# Changing a nanobody against bacterial ribonuclease VapC

The target is ribonuclease VapC: MIGLDTGFFVELLRGRLDAIEIWRQLVEGEKEAVVSCLTLFELERLSLKGAISGSEILIEGIEAVCSILWIGTPELPSQAARLSHGLGIPAFDSLILASFLAADITAVYTTDSHLESYREKGVNIIRI

The starting nanobody, numbered sequentially along the chain: DVQLVESGGGLVQPGGSLRLSCAASESISNFLFMAWYRQGPGEQRELVAVINLDGETNYADSVKGRFTISRDNAKNMVYLLMSNLRPEDTAVYYCNRGSLLPWGQGTQVTVSS

All structures here are computed, and so is every verdict on whether a change helps, harms or preserves binding; nothing is measured.

## Step 1: F33S

Binder F33, in CDR1, rests against L12 and I20 on the target's helices. With serine there, the design comes out far behind in the prediction, and no reliable binding pose emerges. A small hydroxyl side chain probably cannot cover the hydrophobic surface that the ring does.

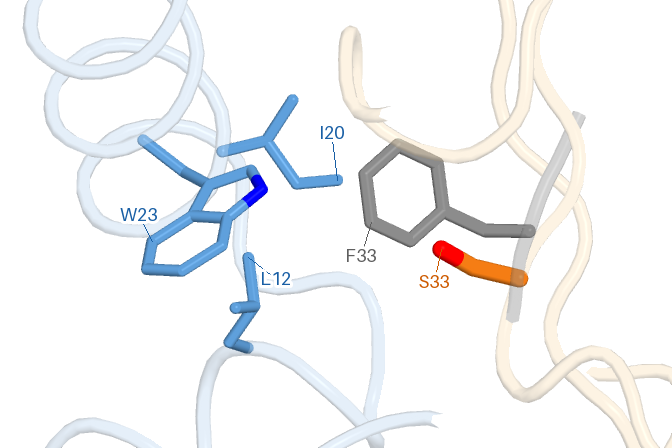
F33S beside target L12, I20 and W23, with the old side chain gray, the new one orange and target residues blue. The close-ups each come from a single predicted structure, whose polar contacts are dashed; the description keeps to bonds found in a majority of the models.

## Step 2: L100M

In CDR3, binder L100 leans on target V27. The methionine variant is predicted to bind more tightly and becomes the parent sequence. M100 itself makes no lasting contact, but binder S99 now meets V27 and binder L101 meets target E28. The benefit may come from the loop settling differently around a flexible, unbranched side chain.

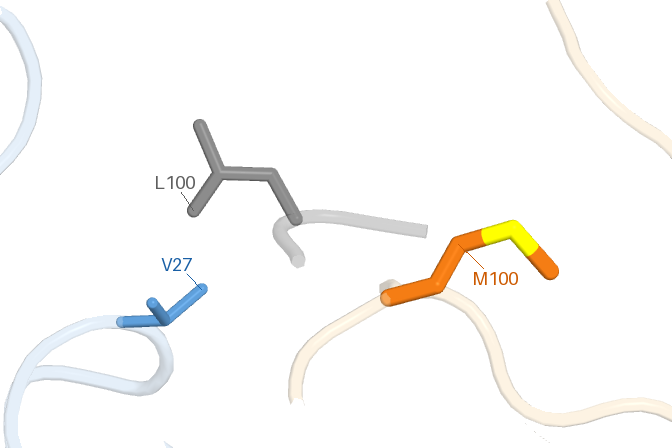
L100M with target V27.

## Step 3: L32P

Binder L32, in CDR1, nestles among target L13, G54, I57 and L58. Proline is predicted to destabilize the complex severely. It keeps L13 and I57 but lets go of G54 and L58, and several CDR2 contacts rearrange. Proline is nonpolar, but it likely lacks the reach to fill this patch, and it also constrains the backbone.

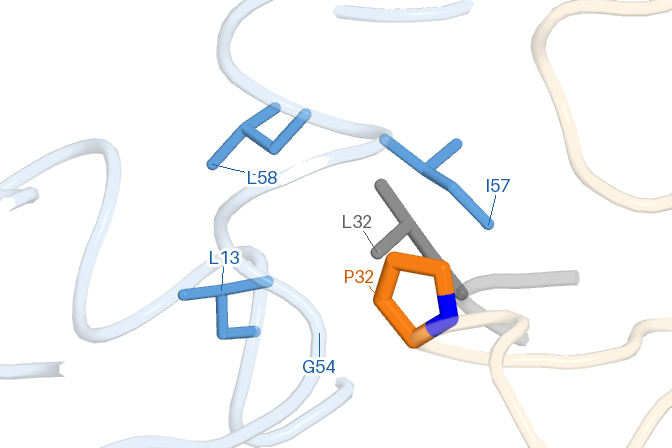
L32P among target L13, G54, I57 and L58.

## Step 4: L32E and N58M

The same leucine changes along with CDR2's N58, which hydrogen-bonds to the backbone of target R14 and G15 and lies against G15 and L17. The pair falls far behind the parent sequence in the prediction.

The pose shifts. E32 still touches L13 but trades the rest of its patch for target S53, bonding to its backbone. M58 lies along target G15, R16 and L17 without the hydrogen bonds, and binder N52 loses its bond to L13. Either change could be costly: one puts charge on a greasy surface, and the other removes an amide suited to exposed backbone.

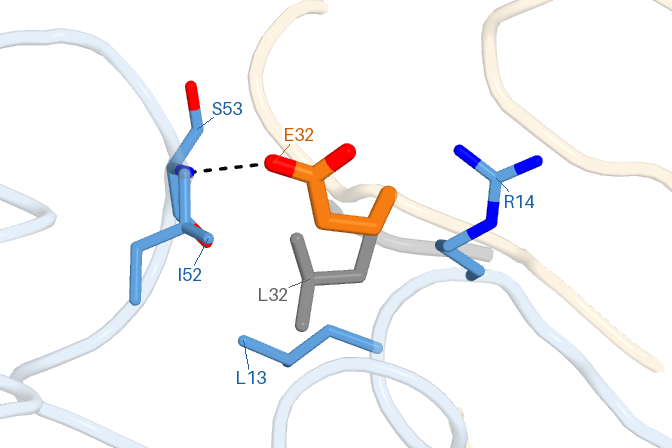
L32E with target L13, R14, I52 and S53, the old binder laid onto the new pose.

## Step 5: V50I

Binder V50, in CDR2, sits against target G15, L17 and I20. Isoleucine adds only one carbon, yet the variant is predicted to bind far more weakly and cannot be placed with confidence. The chemistry is nearly identical, so the likely problem is a lack of room.

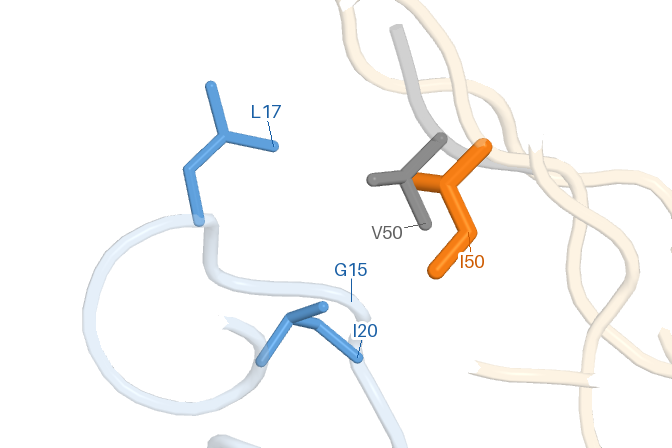
V50I next to target G15, L17 and I20.

## Step 6: N30L and F33N

Both changes are in CDR1, where N30 only grazes target I57 and F33 covers target L12 and I20. The prediction puts this design far behind. L30 remains just as peripheral, while N33 touches I20 and hydrogen-bonds to the L12 backbone; CDR3 contacts also shift. Given step 1, losing the ring is the likelier cause, and a new hydrogen bond apparently does not make up for it.

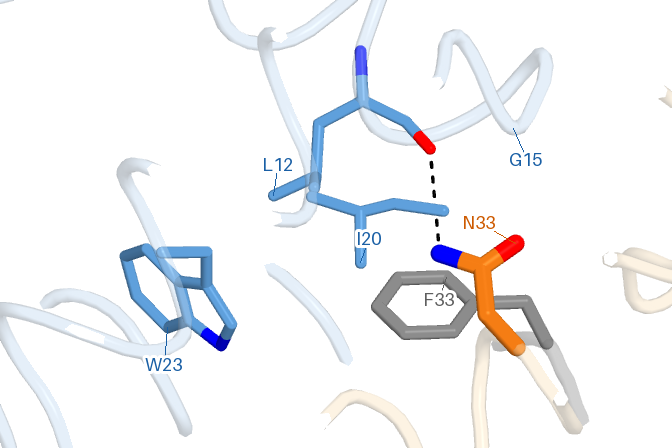
F33N with target L12, G15, I20 and W23.

## Step 7: L32Q and Y59F

Binder L32 gives up its place on the L13, I57 and L58 patch to glutamine, and CDR2's Y59, which just brushes target L17, loses its hydroxyl. Together they are predicted to destabilize the complex greatly, leaving no trustworthy pose. A polar amide on that hydrophobic patch is the natural suspect, though the changes are not separated.

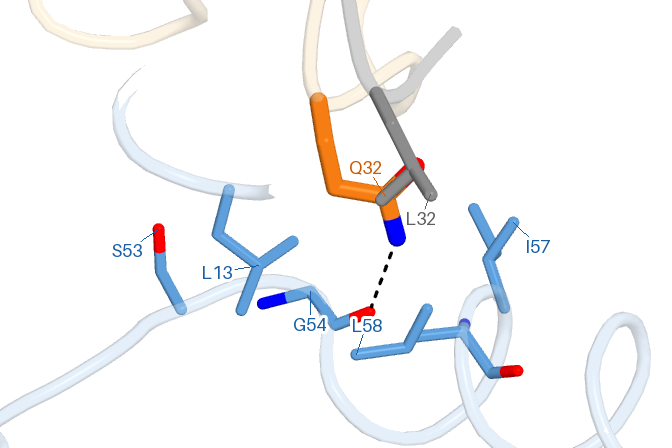
L32Q with target L13, S53, G54, I57 and L58.

## Step 8: L32S and S99G

This step shortens binder L32, on its hydrophobic patch, and CDR3's S99, which touches target V27. Predicted binding is much weaker. S32 hardly reaches target L13 and S53, G99 only skims R24, V27 and E28, and binder L101 comes away from E28. Leaving the leucine's patch uncovered plausibly accounts for much of the loss.

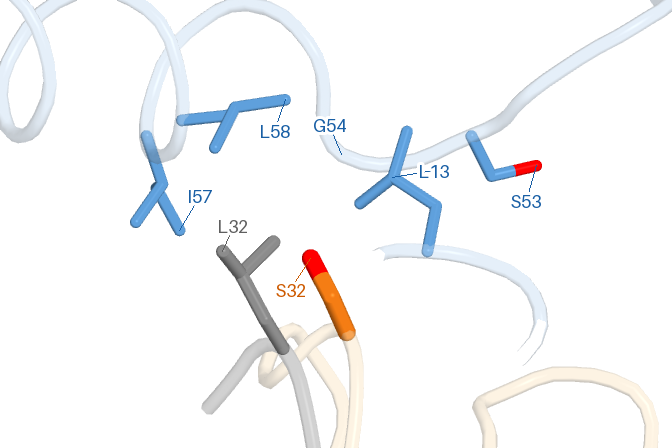
L32S with target L13, S53, G54, I57 and L58.

## Step 9: L53W

Binder L53, in CDR2, makes only glancing contact with the target loop at S53 and G54. Tryptophan comes out far behind in the prediction, with no dependable pose to inspect. Its broad, rigid ring may not fit beside that loop. Light contact does not mean a position accepts anything.

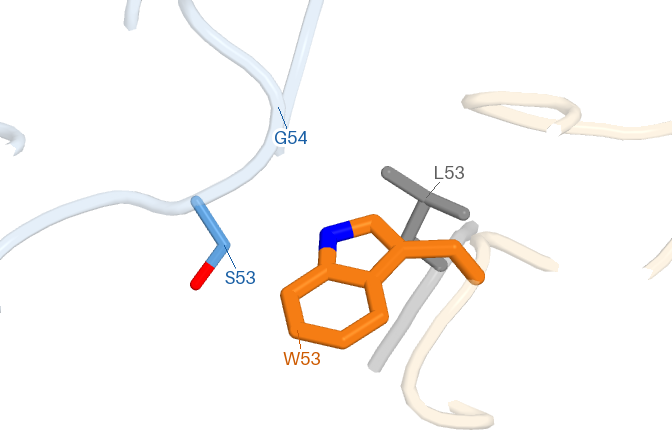
L53W beside target S53 and G54.

## Step 10: L53N and L101R

Binder L53, at the edge of that loop, changes together with L101, which rests on target E28. The variant is predicted to bind more weakly. N53 only grazes target I57, and R101 forms no steady contact, despite the acidic residue nearby. Binder L32 loses G54 and N52 loses R14, while F33 gains W23 and CDR3 rearranges. Loosening around position 53 may outweigh the gains, but neither change is isolated.

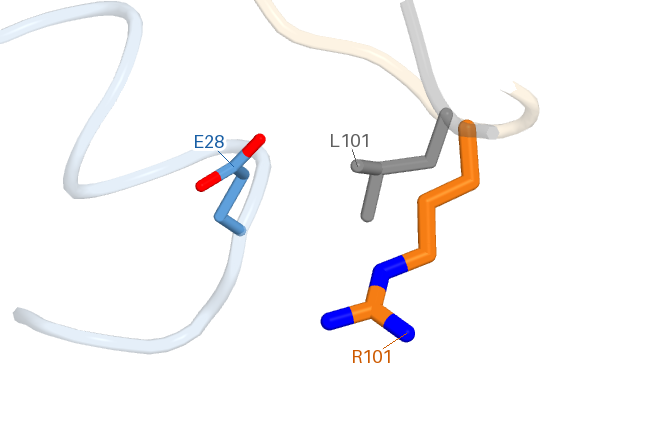
L101R with target E28.

## Step 11: L32K, F33Y and Y59R

Here the binder's L32 and F33, which cover the target's hydrophobic residues from L12 and I20 across to L58, change along with Y59, at the fringe of L17. A large destabilization of the complex is predicted, and the pose is uncertain. Adding a charge and a hydroxyl to the nonpolar center could explain it, although this says little about tyrosine alone.

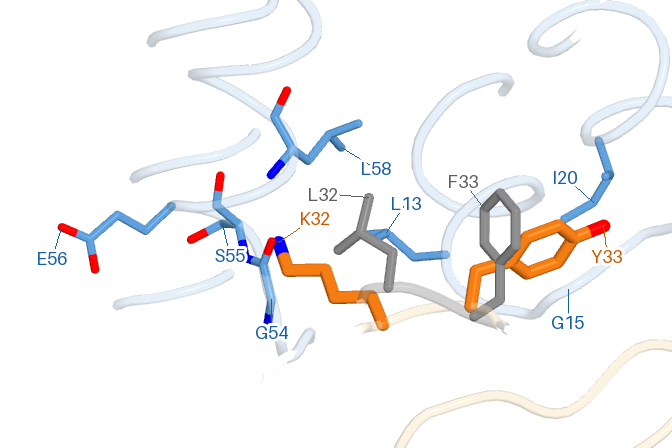
L32K and F33Y, laid onto the earlier design's pose, with target L13, G15, I20, G54, S55, E56 and L58.

## Step 12: N58Y and Y59N

These CDR2 neighbors swap side chains. N58 bonds to the backbone of target R14 and G15, while Y59 scarcely meets L17. The swap lands far behind in the prediction and yields no convincing pose. Tyrosine is probably too long to reproduce the asparagine's close backbone bonds, and N59 may contribute too.

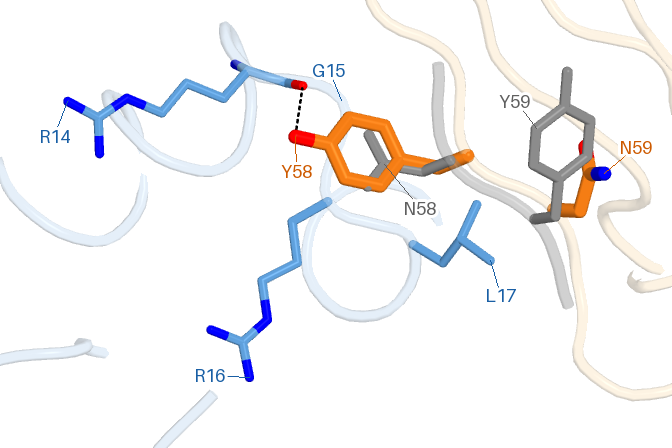
N58Y and Y59N with target R14, G15, R16 and L17.

## Step 13: V50I and N58R

Binder V50 and N58 both lie against target G15 and L17, with N58 also bonding to the loop backbone. Changing both is predicted to make binding far weaker, again without a credible pose. V50I does this alone in step 5, so the effect of the arginine cannot be read here.

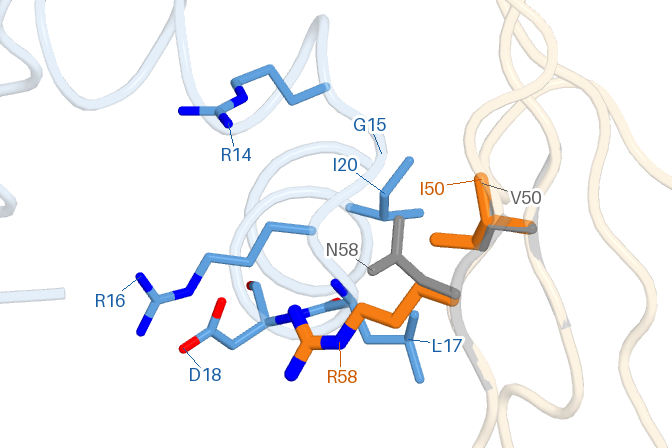
N58R and V50I, laid onto the earlier design's pose, with target R14, G15, R16, L17, D18 and I20.

## Step 14: L53P and Y59F

Both binder residues are marginal, L53 near target S53 and G54, and Y59 near L17. The design comes out a long way behind in the prediction. F59 still brushes L17, but P53 has no steady partner. Binder L32, V50 and N52 lose their contacts with G54, G15 and R14, respectively. Proline may distort CDR2 and disturb its neighbors, though Y59F cannot be cleared.

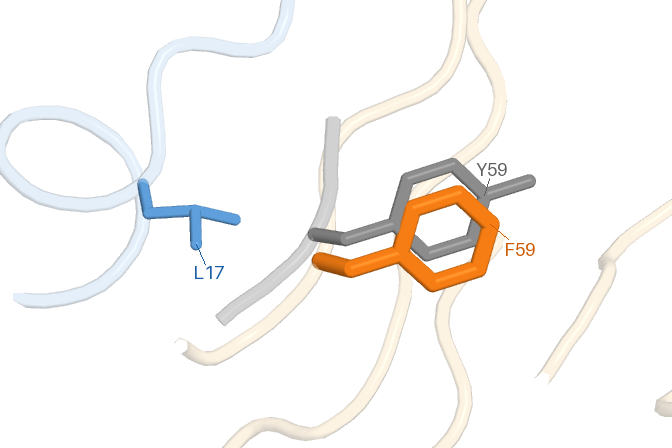
Y59F with target L17.

## Step 15: Y59L and S99G

Binder Y59, barely in reach of target L17, changes together with S99, which lies on V27. This pair is predicted to stabilize the complex, and both changes join L100M in the parent sequence.

L59 and G99 touch the target only lightly, while framework W103 gains contact with target R24. Glycine might let CDR3 relax, but the contacts do not clearly explain the gain or assign it to either change. The result does point to L32S as the trouble in step 8.

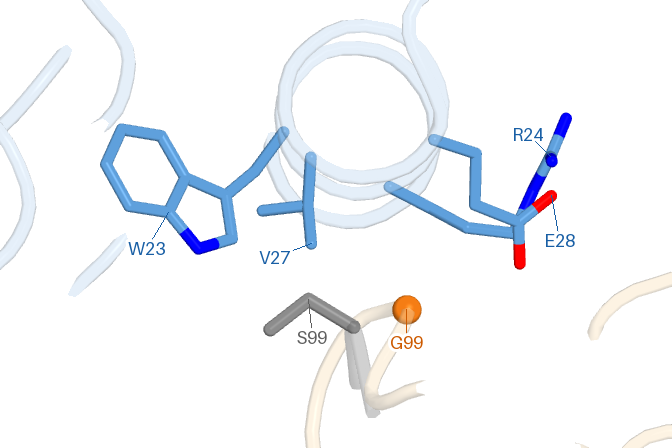
S99G with target W23, R24, V27 and E28.

## Step 16: S29T, L53R and L101K

In the binder, CDR1's S29 has no steady contact, L53 skims target S53 and G54, and L101 earlier rested on E28. The triple change comes out ahead in the prediction and is carried forward.

R53 now lies against target G54. T29 and K101 have no lasting partners, and W103 loses R24. Arginine's slender, flexible chain may follow the loop while leaving its charge in water, which tryptophan, asparagine and proline cannot imitate. Still, the credit belongs to the three changes together.

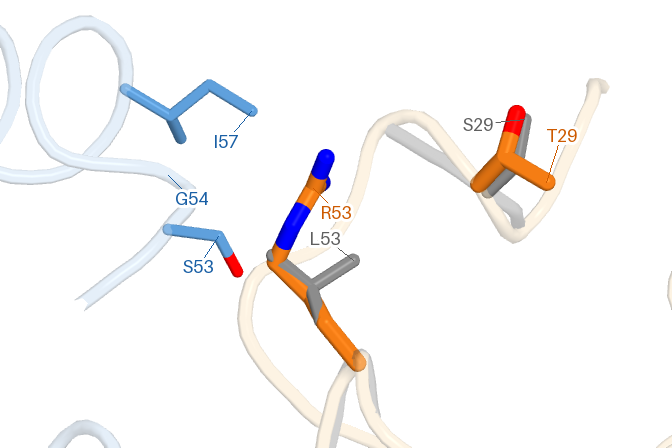
L53R and S29T with target S53, G54 and I57.

## Step 17: K101R

Binder K101 has no persistent contact with the target. With arginine, the design comes out about level in the prediction, so the parent sequence keeps lysine. R101 finds no steady partner either, consistent with one exposed positive charge replacing another. This hints that L53N is the costlier change in step 10, though the backgrounds differ.

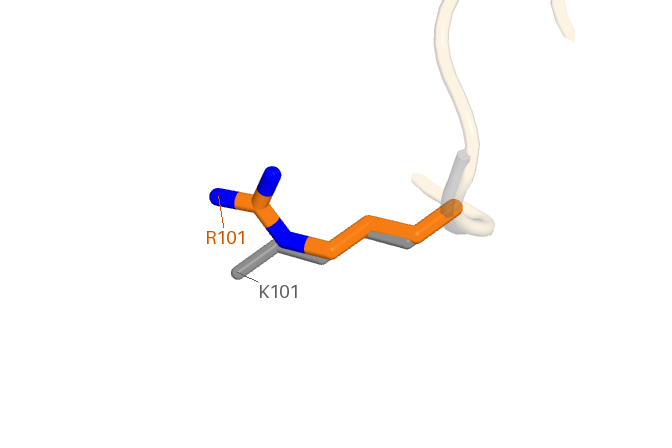
K101R, with no target residue close enough to be drawn.

## The resulting design

The best design is the one from step 16: DVQLVESGGGLVQPGGSLRLSCAASESITNFLFMAWYRQGPGEQRELVAVINRDGETNLADSVKGRFTISRDNAKNMVYLLMSNLRPEDTAVYYCNRGGMKPWGQGTQVTVSS

It carries S29T, L53R, Y59L, S99G, L100M and L101K. It is predicted to bind far more tightly than the starting nanobody, and its interface is modelled with confidence.

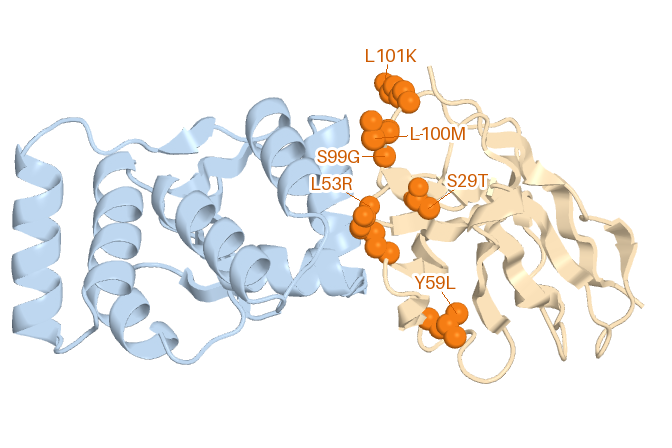
The whole final complex, with the target pale blue, the binder pale orange and the side chains that differ from the start as orange spheres.

## What this target wants from a binder

The predictions favor a closely fitted hydrophobic center: leucine at binder position 32 against target L13, G54, I57 and L58, phenylalanine at 33 against L12, I20 and W23, and valine at 50 against G15, L17 and I20. They also favor keeping the short amides N52 and N58, which hydrogen-bond to the target backbone from L13 to G15, although N52 is never varied and N58 never alone. The framework contributes as well, untested, with Y37 on target R24, L47 on L17 and I20, and W103 bonded to E28.

The predicted gains come from the rim: methionine at 100, leucine at 59 with glycine at 99, and arginine at 53 with T29 and K101. Position 101 accepts either lysine or arginine, with no salt bridge in evidence.

The predictions argue against proline or polar residues at 32, small polar residues at 33, extra bulk at 50, longer side chains at 58, and tryptophan or proline at 53. Several of these warnings rest on combined changes; the cleanest evidence is for L32P, F33S, V50I and L53W.